Reading Replacements in a Minibinder for a Crp/Fnr Regulator

The target is a Crp/Fnr family transcriptional regulator, or possibly one domain of it.

Target sequence: MEKISVKKGVVLQRKGDINSRVYFVESGLLRSYTIDEKGKEHIYMFGPEGWLVADSCEPNAPCQLFIDAIEDTTINVVSKEDLLKEGPDINALLRRIDTMQTRIIMLMSSNAKERYEHFIKTYPNIIQRVPLKMVASYLGITPEALSRVRHEISQKN

The starting minibinder has 64 residues: SAAELFREAMRLSEEEKDPKRAAEVAKRFLEALEENPESLKVPYFARYIEKFIKEMEEEARRSQ

Computed backbone of the complex, before any changes:
């Protein structure tokens, strides 16, 4: 396992890379995202402290996600080959599939307030660390809709 | 936090050369890791950490 420190804005992985790796975040913040044909970024996930960030592809397959640092970040880098030697914990894999299904259902049918509440539950400590437009991208809503929801919630408290 | 437990386990193993305590802290990290269901690689990383724990426990026995 290799420890690396990177500056804010450093790209760790680009779409199409072979032998993509797994990143454990000790300090800082990563994101993973895609870029569409119009050049627009679509956020897949954030990786705050204690998270693993990676593409799901097999070691020799081209990855689908960019990964970069939103803050100065210290990571531990693990090869997918080393991880795959141990095989998966089946129960943990089932829990992760359920989490992915929940996110898909949210993106299909939840309103902006429900999506924001899901975000705060998932990432309780990063709303003030990222630009609002990145959070809106993650939630599949406009920055304006997200701003309205945040305003409404802050006034009710 | 999970990140703090991970750093401490690595420090105990690599810097202090204390495999018994490194294994103890890594077990706590594994418990904390399982509380993070949104991570993409938890199922494989948990097994990787279990292997690390076994290696540290074996190393600790050889040092006794």
């Amino acid at each position: 396992m290799e420890k690396i420190s990177v500056k804010k804005g450093v790209v760790l992985q680009r779409k199409g890379d072979i032998n993509s790796r797994v990143y454990f975040v000790e300090s800082g913040l990563l994101r993973s995202y895609t870029i569409d044909e119009k050049g627009k970024e679509h956020i897949y996930m954030f990786g705050p402290e204690g998270w693993l960030v990676a593409d799901s592809c097999e070691p020799n397959a081209p990855c689908q996600l960019f990964i970069d640092a939103i803050e100065d970040t210290t990571i531990n880098v693990v090869s997918k080959e080393d991880l795959l030697k141990e095989g998966p914990d089946i129960n943990a894999l089932l829990r992760r599939i359920d989490t992915m299904q929940t996110r898909i259902i949210m993106l299909m049918s939840s309103n902006a307030k429900e999506r924001y509440e899901h975000f705060i539950k998932t990432y309780p400590n990063i709303i003030q660390r990222v630009p609002l437009k990145m959070v809106a991208s993650y939630l599949g809503i406009t920055p304006e809709a997200l701003s309205r929801v945040r305003h409404e919630i802050s006034q009710k408290n | 936090s999970a990140a703090e437990l991970f750093r401490e386990a690595m420090r105990l193993s690599e810097e202090e050369k204390d495999p018994k305590r490194a294994a103890e802290v890594a077990k706590r990290f594994l418990e904390a890791l399982e509380e993070n269901p949104e991570s993409l690689k938890v199922p494989y990383f948990a097994r990787y950490i279990e292997k690390f724990i076994k290696e540290m426990e074996e190393e600790a026995r050889r040092s006794q």

The target site includes strand residues F24, W51, L52 and V78, a stretch from L83 to D89, and a helix bearing R96 and T99. All structures here are computed, and so is every verdict on whether binding rises, falls or holds. Each candidate is compared with the parent, the best design up to that point. Replacements are always in the binder.

Problem: Binder S39 hydrogen-bonds to the backbone of target L52, and binder Y48 rests against target M1, V78, D82 and L83. Does S39T/Y48F help or hurt?

Solution: It is predicted to hurt badly, and the model cannot place the binder reliably. Both replacements look mild, but threonine's extra methyl may crowd the backbone bond, or the tyrosine hydroxyl may be missed. The parent stays.

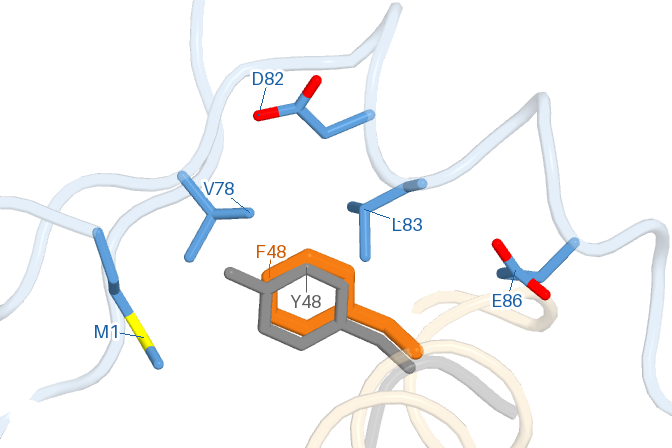
Y48F, with the old side chain gray, the new one orange, and target M1, V78, D82, L83 and E86 blue. Each close-up shows one of several predicted models, with close polar atoms joined by dashes; the text follows the consensus of the predictions, so the two can differ.

Problem: Binder F45, in the third helix, contacts target M1, F24 and L52. How would binding shift with F45M?

Solution: It would likely weaken sharply, and no dependable complex emerges. Methionine is hydrophobic too, so this patch probably needs the shape of a flat, rigid ring.

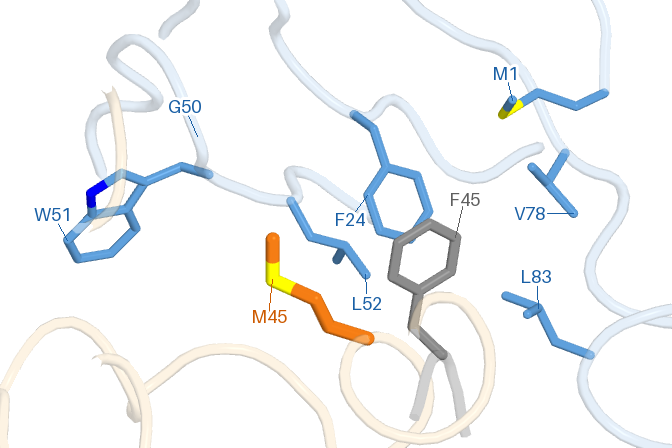
F45M among target M1, F24, L52, V78 and L83.

Problem: Binder R47 lies against target E86, P88 and D89, while binder K51 forms a salt bridge with that same E86. Does R47V/K51L tend to improve or spoil binding?

Solution: In the prediction it spoils it severely, leaving the binder's position uncertain. Removing both positive charges beside an acidic stretch is a plausible cause, though their shares cannot be separated.

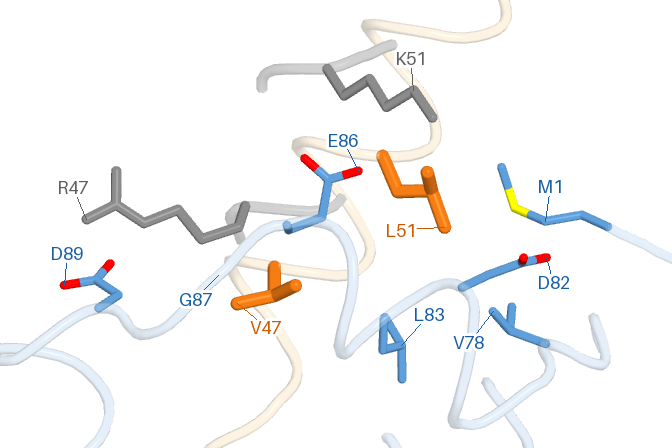
R47V/K51L near target D82, E86 and D89.

Problem: In the loop before the third helix, binder N36 touches target W51, and binder E38 touches target W51, T99 and T122. Does N36M/E38Q help or hurt?

Solution: It is expected to hurt greatly, with no trustworthy placement. Asparagine often sets a loop's shape, which methionine may fail to do, but the glutamine could also contribute.

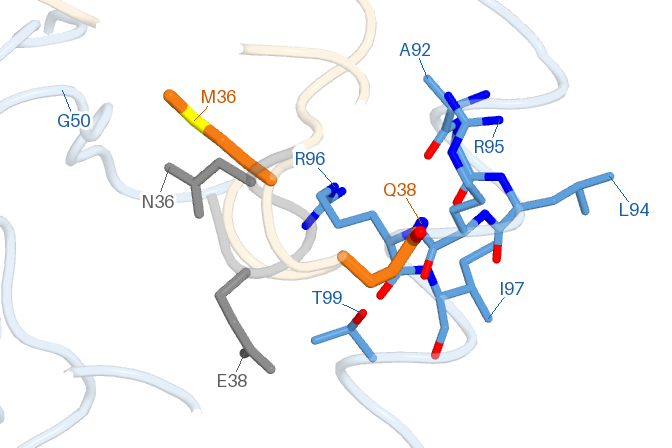
N36M/E38Q overlaid on the parent's pose, near target A92, R95, R96 and T99.

Problem: Binder A2, in the first helix, only grazes target F24 and G50, and binder N36 meets target W51. How would binding shift with A2G/N36A?

Solution: It would probably fall steeply, and the modelled docking becomes unreliable. Losing the asparagine is again a suspect, although glycine may also loosen the start of the helix.

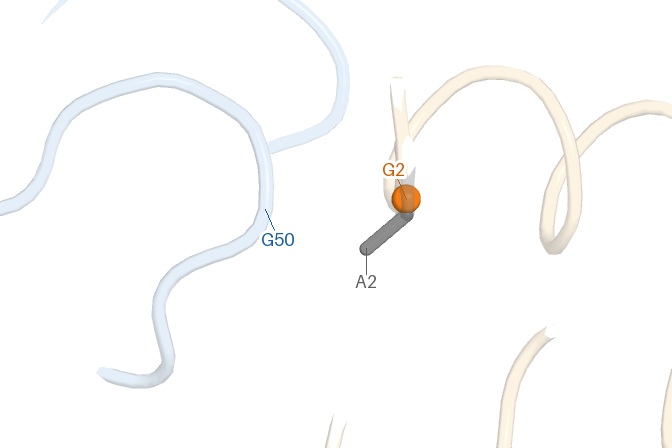
A2G overlaid on the parent's pose, beside target G50.

Problem: Binder E34, in the second helix, sits close to the like charge of target D89. Binder E38 contacts target W51, T99 and T122. Does E34Y/E38N tend to improve or spoil binding?

Solution: It tends to improve predicted binding, and this candidate becomes the parent. Y34 hydrogen-bonds to target D89 and lies against it and A92, while N38 keeps the glutamate's neighbors. Binder K41 loses touch with target L52, and binder K51 loses some contact with target E86. Trading repulsion for a hydrogen bond is the likeliest explanation, though neither replacement is tested alone.

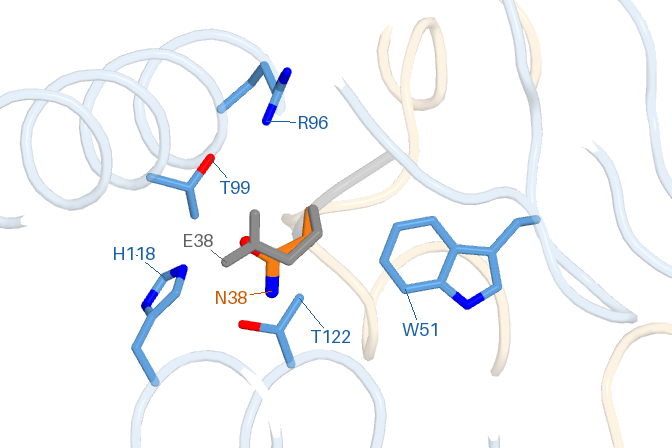
E38N among target W51, R96, T99, H118 and T122.

Problem: Binder S39 touches target W51 and bonds to the L52 backbone, and binder F45 meets target M1, F24 and L52. Does S39M/F45Y help or hurt?

Solution: The computed effect is very harmful, and the binder finds no convincing position. Methionine cannot make serine's hydrogen bond, and tyrosine brings a hydroxyl into a greasy patch. Either could be enough.

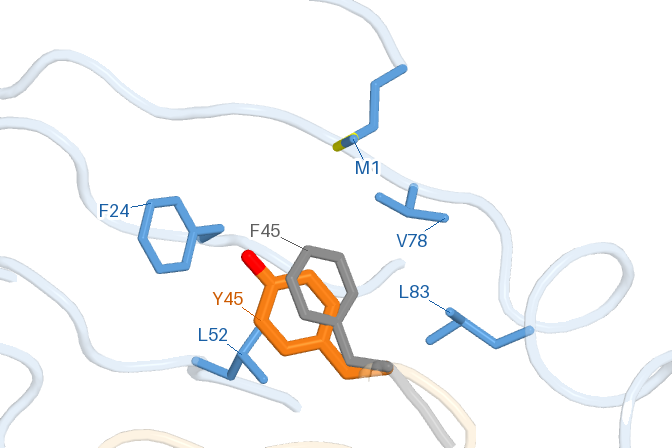
F45Y overlaid on the parent's pose, with target M1, F24, L52, V78 and L83.

Problem: Binder F45 sits against target M1, F24 and L52, and binder R47 against target E86, P88 and D89. How would binding shift with F45L/R47I?

Solution: It would likely weaken a great deal, and the complex is poorly defined. The candidate gives up both an aromatic ring and a charge suited to its acidic neighbors, and both losses may matter.

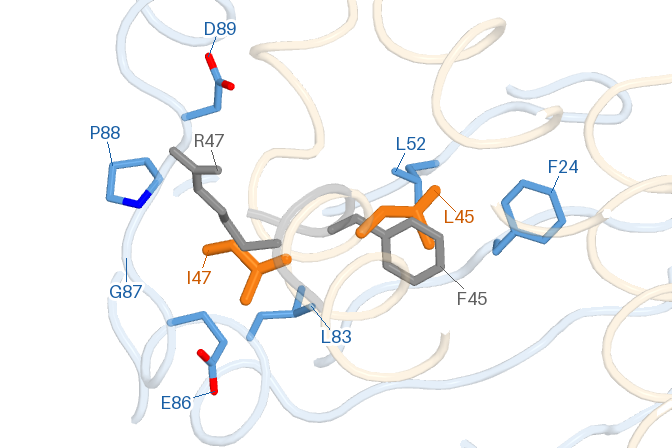
F45L/R47I overlaid on the parent's pose, near target F24, L52, E86 and D89.

Problem: Binder P37 contacts target R95 and T99, while binder S39 contacts target W51 and bonds to the L52 backbone. Does P37Y/S39Y tend to improve or spoil binding?

Solution: It is predicted to spoil it badly, with no credible binding arrangement. The loop loses proline's rigidity and serine's compact hydroxyl together, and it may lack room for rings at these positions.

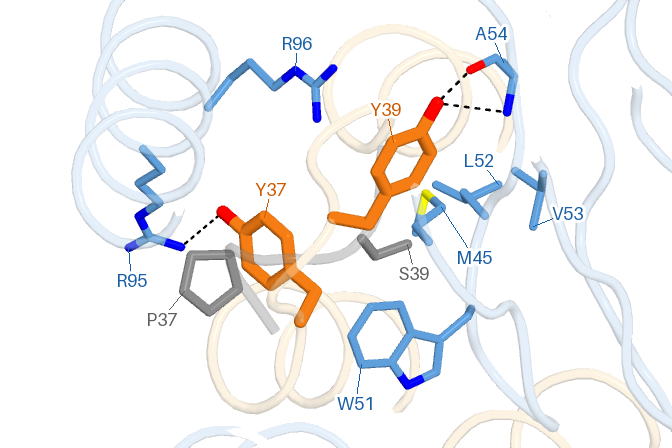
P37Y/S39Y near target W51, L52, R95 and R96.

Problem: Binder N38 touches target W51, T99 and T122. Binder L40 touches target A54 and R96 and shares a backbone hydrogen bond with target L52. Does N38W/L40Q help or hurt?

Solution: It helps in the model and becomes the parent. W38 keeps the earlier contacts, reaches target T102, R103 and H118, and hydrogen-bonds through its backbone to target R96. Q40 retains the backbone bond and now meets target M45. The broad indole probably fills space that asparagine leaves open, but glutamine may share the credit.

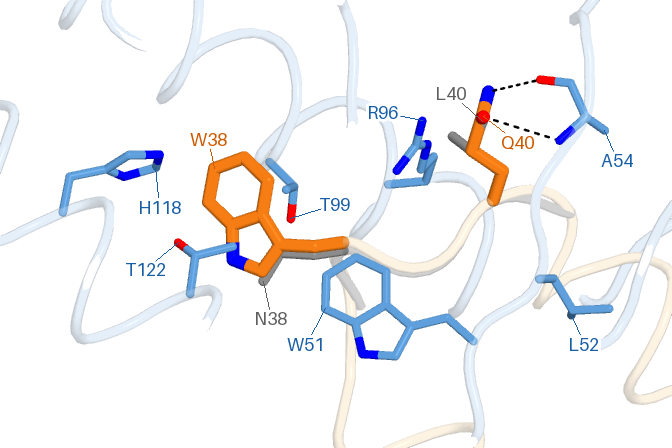
N38W/L40Q with target W51, L52, R96, T99, H118 and T122.

Problem: Binder N36 lies against target W51. How would binding shift with N36W alone?

Solution: It would probably weaken drastically, and the model no longer settles on a placement. This isolates position 36. Since candidates with methionine and alanine here also fare poorly, bulk alone is an unlikely explanation, and asparagine's polarity or backbone preferences may support the loop.

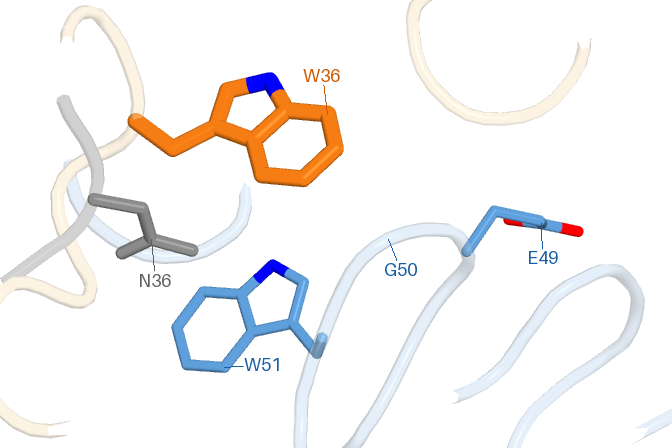
N36W beside target E49, G50 and W51.

Problem: Binder P37 now just brushes target R96 and T99. Binder P43, at the start of the third helix, contacts target A92 and L93 and shares a backbone hydrogen bond with target D89. Does P37V/P43A tend to improve or spoil binding?

Solution: Predicted binding suffers heavily, and the docking is uncertain. The prolines may hold the loop and helix in shape, so even one making little contact could matter.

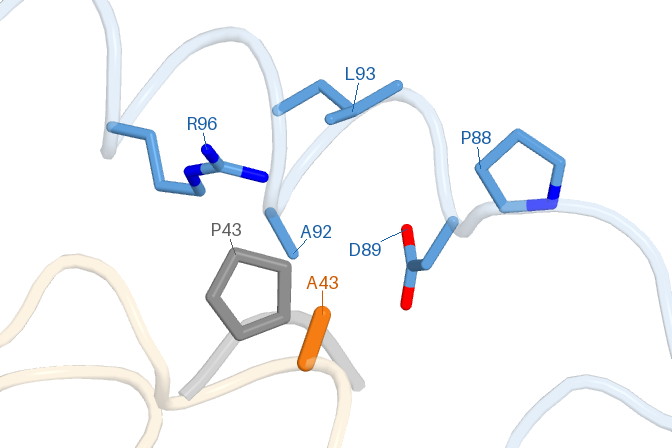
P43A near target P88, D89, A92, L93 and R96.

Problem: Binder Q40 touches target M45 and bonds backbone to backbone with target L52. Binder Y48 rests on target M1, V78 and L83. Does Q40W/Y48H help or hurt?

Solution: It hurts a lot in the prediction. W40 lies against target S56 and R96 instead, and both it and binder S39 lose their bonds to target L52. H48 keeps only target V78. The indole seems to pull the loop off the strand, while histidine covers less hydrophobic surface.

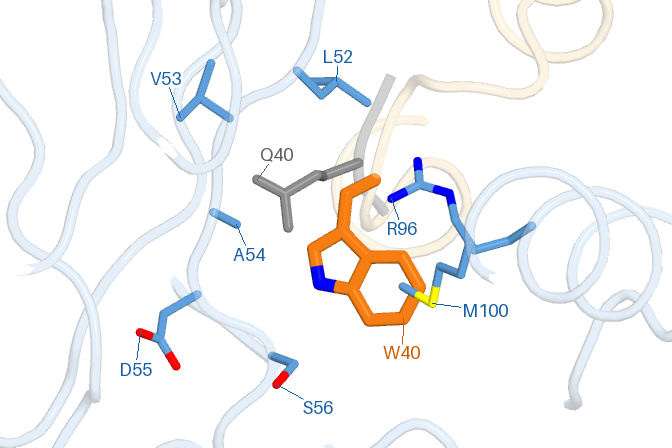
Q40W near target L52, A54, S56 and R96.

Problem: Binder W38 spans target W51, T99, T102, R103, H118 and T122, with a backbone bond to target R96. Binder Y44 contacts target L83, L84, G87 and P88. How would binding shift with W38E/Y44Q?

Solution: It would likely collapse, and no reliable complex is found. Two broad rings give way to flexible polar chains. The starting design docks with glutamate at 38, which casts suspicion on Y44Q without isolating it.

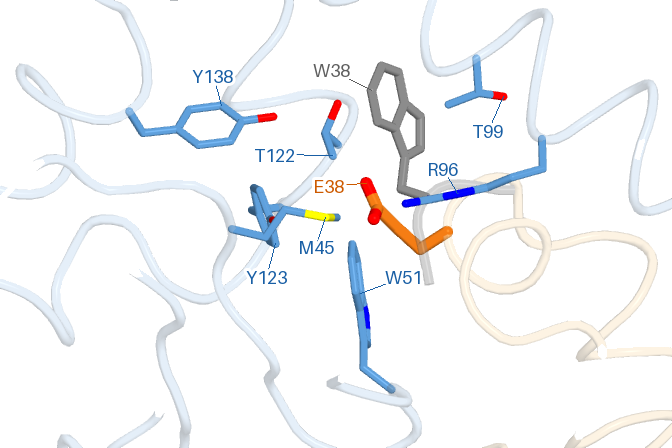
W38E overlaid on the parent's pose, with target W51, R96, T99 and T122.

Problem: Binder F45 now touches target V78 as well as M1, F24 and L52. Does F45L alone tend to improve or spoil binding?

Solution: It is expected to spoil it severely, with the binder's location unresolved. As with methionine, a hydrophobic side chain is not enough, which suggests that the patch fits phenylalanine's ring closely.

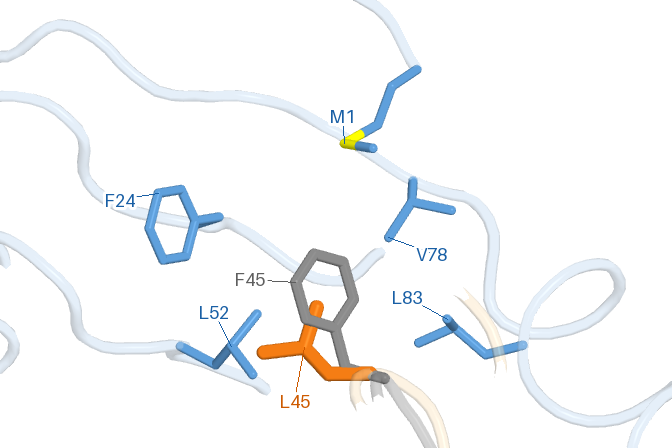
F45L overlaid on the parent's pose, among target M1, F24, L52, V78 and L83.

Problem: Binder R47 contacts target E86 and P88, and binder Y48 contacts target M1, V78 and L83. Does R47E/Y48R help or hurt?

Solution: The model says it hurts greatly and offers no firm placement. Glutamate would face the like charge of target E86, and arginine would put a charge on a hydrophobic surface. Either mismatch could explain the result.

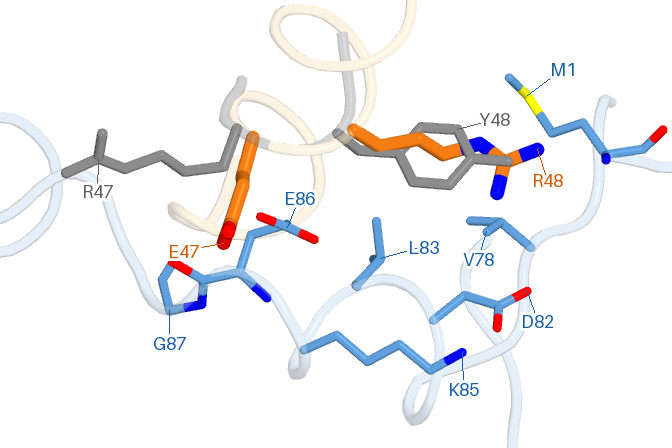
R47E/Y48R overlaid on the parent's pose, near target V78, D82, L83 and E86.

Problem: Binder K41, in the loop, touches target V22 and A54. How would binding shift with K41N?

Solution: It would probably strengthen, and this candidate becomes the parent. N41 keeps only the target V22 contact, but neighboring binder Q40 gains a hydrogen bond to target R96. A shorter, neutral residue may let the loop settle better. It also removes a positive charge that, in the starting design, lies near target K80.

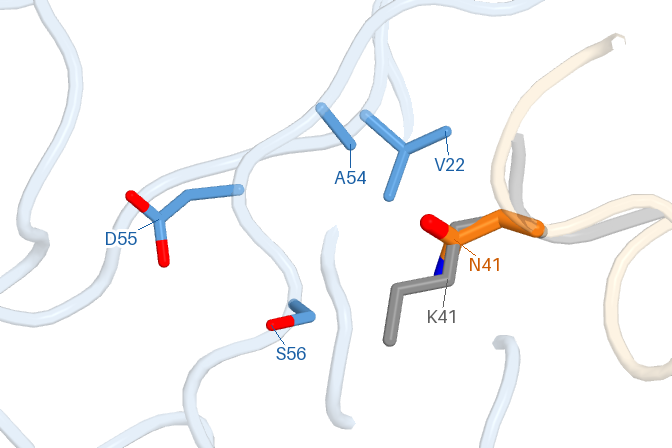
K41N with target V22, A54, D55 and S56.

Problem: Binder A2 lightly touches target F24 and G50. Binder P43 meets target A92 and L93 and bonds to the D89 backbone. Does A2P/P43D tend to improve or spoil binding?

Solution: It tends to spoil predicted binding, so the parent stays. P2 rests against target G50, but D43 keeps only target A92 and loses the backbone bond. Binder Y34 shifts from target D89 and A92 toward R95, and small gains in the loop apparently do not compensate. An acid near target D89 is a plausible cause, though A2P may contribute.

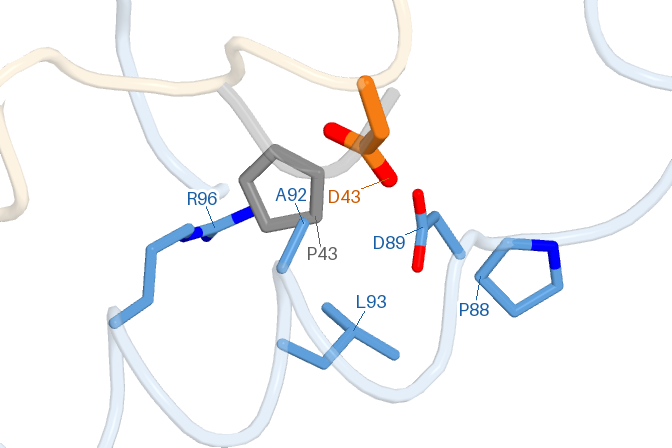
P43D near target P88, D89, A92, L93 and R96.

The best design overall carries E34Y/E38W/L40Q/K41N. It is predicted to bind far better than the starting design, and its interface is modelled with confidence.

Final sequence: SAAELFREAMRLSEEEKDPKRAAEVAKRFLEALYENPWSQNVPYFARYIEKFIKEMEEEARRSQ

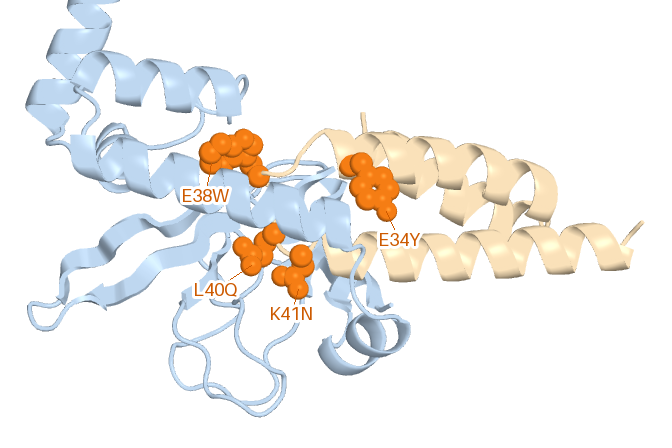
The whole final complex, with the target pale blue, the binder pale orange, and side chains that differ from the start as orange spheres.

The predictions favor an aromatic core in the binder's third helix. The clearest case is F45, against target M1, F24, L52 and V78, where neither methionine nor leucine substitutes. Binder Y44 and Y48 cover the adjoining surface around target L83, L84 and P88 and seem worth keeping, though they change only alongside other replacements. Binder A3, F6, R7 and F29 contact the target around F24 and E26 but go untested.

In the binder's loop, the predictions favor asparagine at 36, a large aromatic at 38 between target W51 and H118, and serine at 39 and glutamine at 40 bonding to the target L52 backbone. A short, neutral amide suits 41. Of these, only positions 36 and 41 are tested singly.

Along the target's acidic E86 and D89, the favored binder has a hydrogen-bonding tyrosine at 34 and positive side chains at 47 and 51. The predictions argue against adding acids beside that stretch, putting bulky rings at 36, 39 or 40, or giving up the prolines at 37 and 43.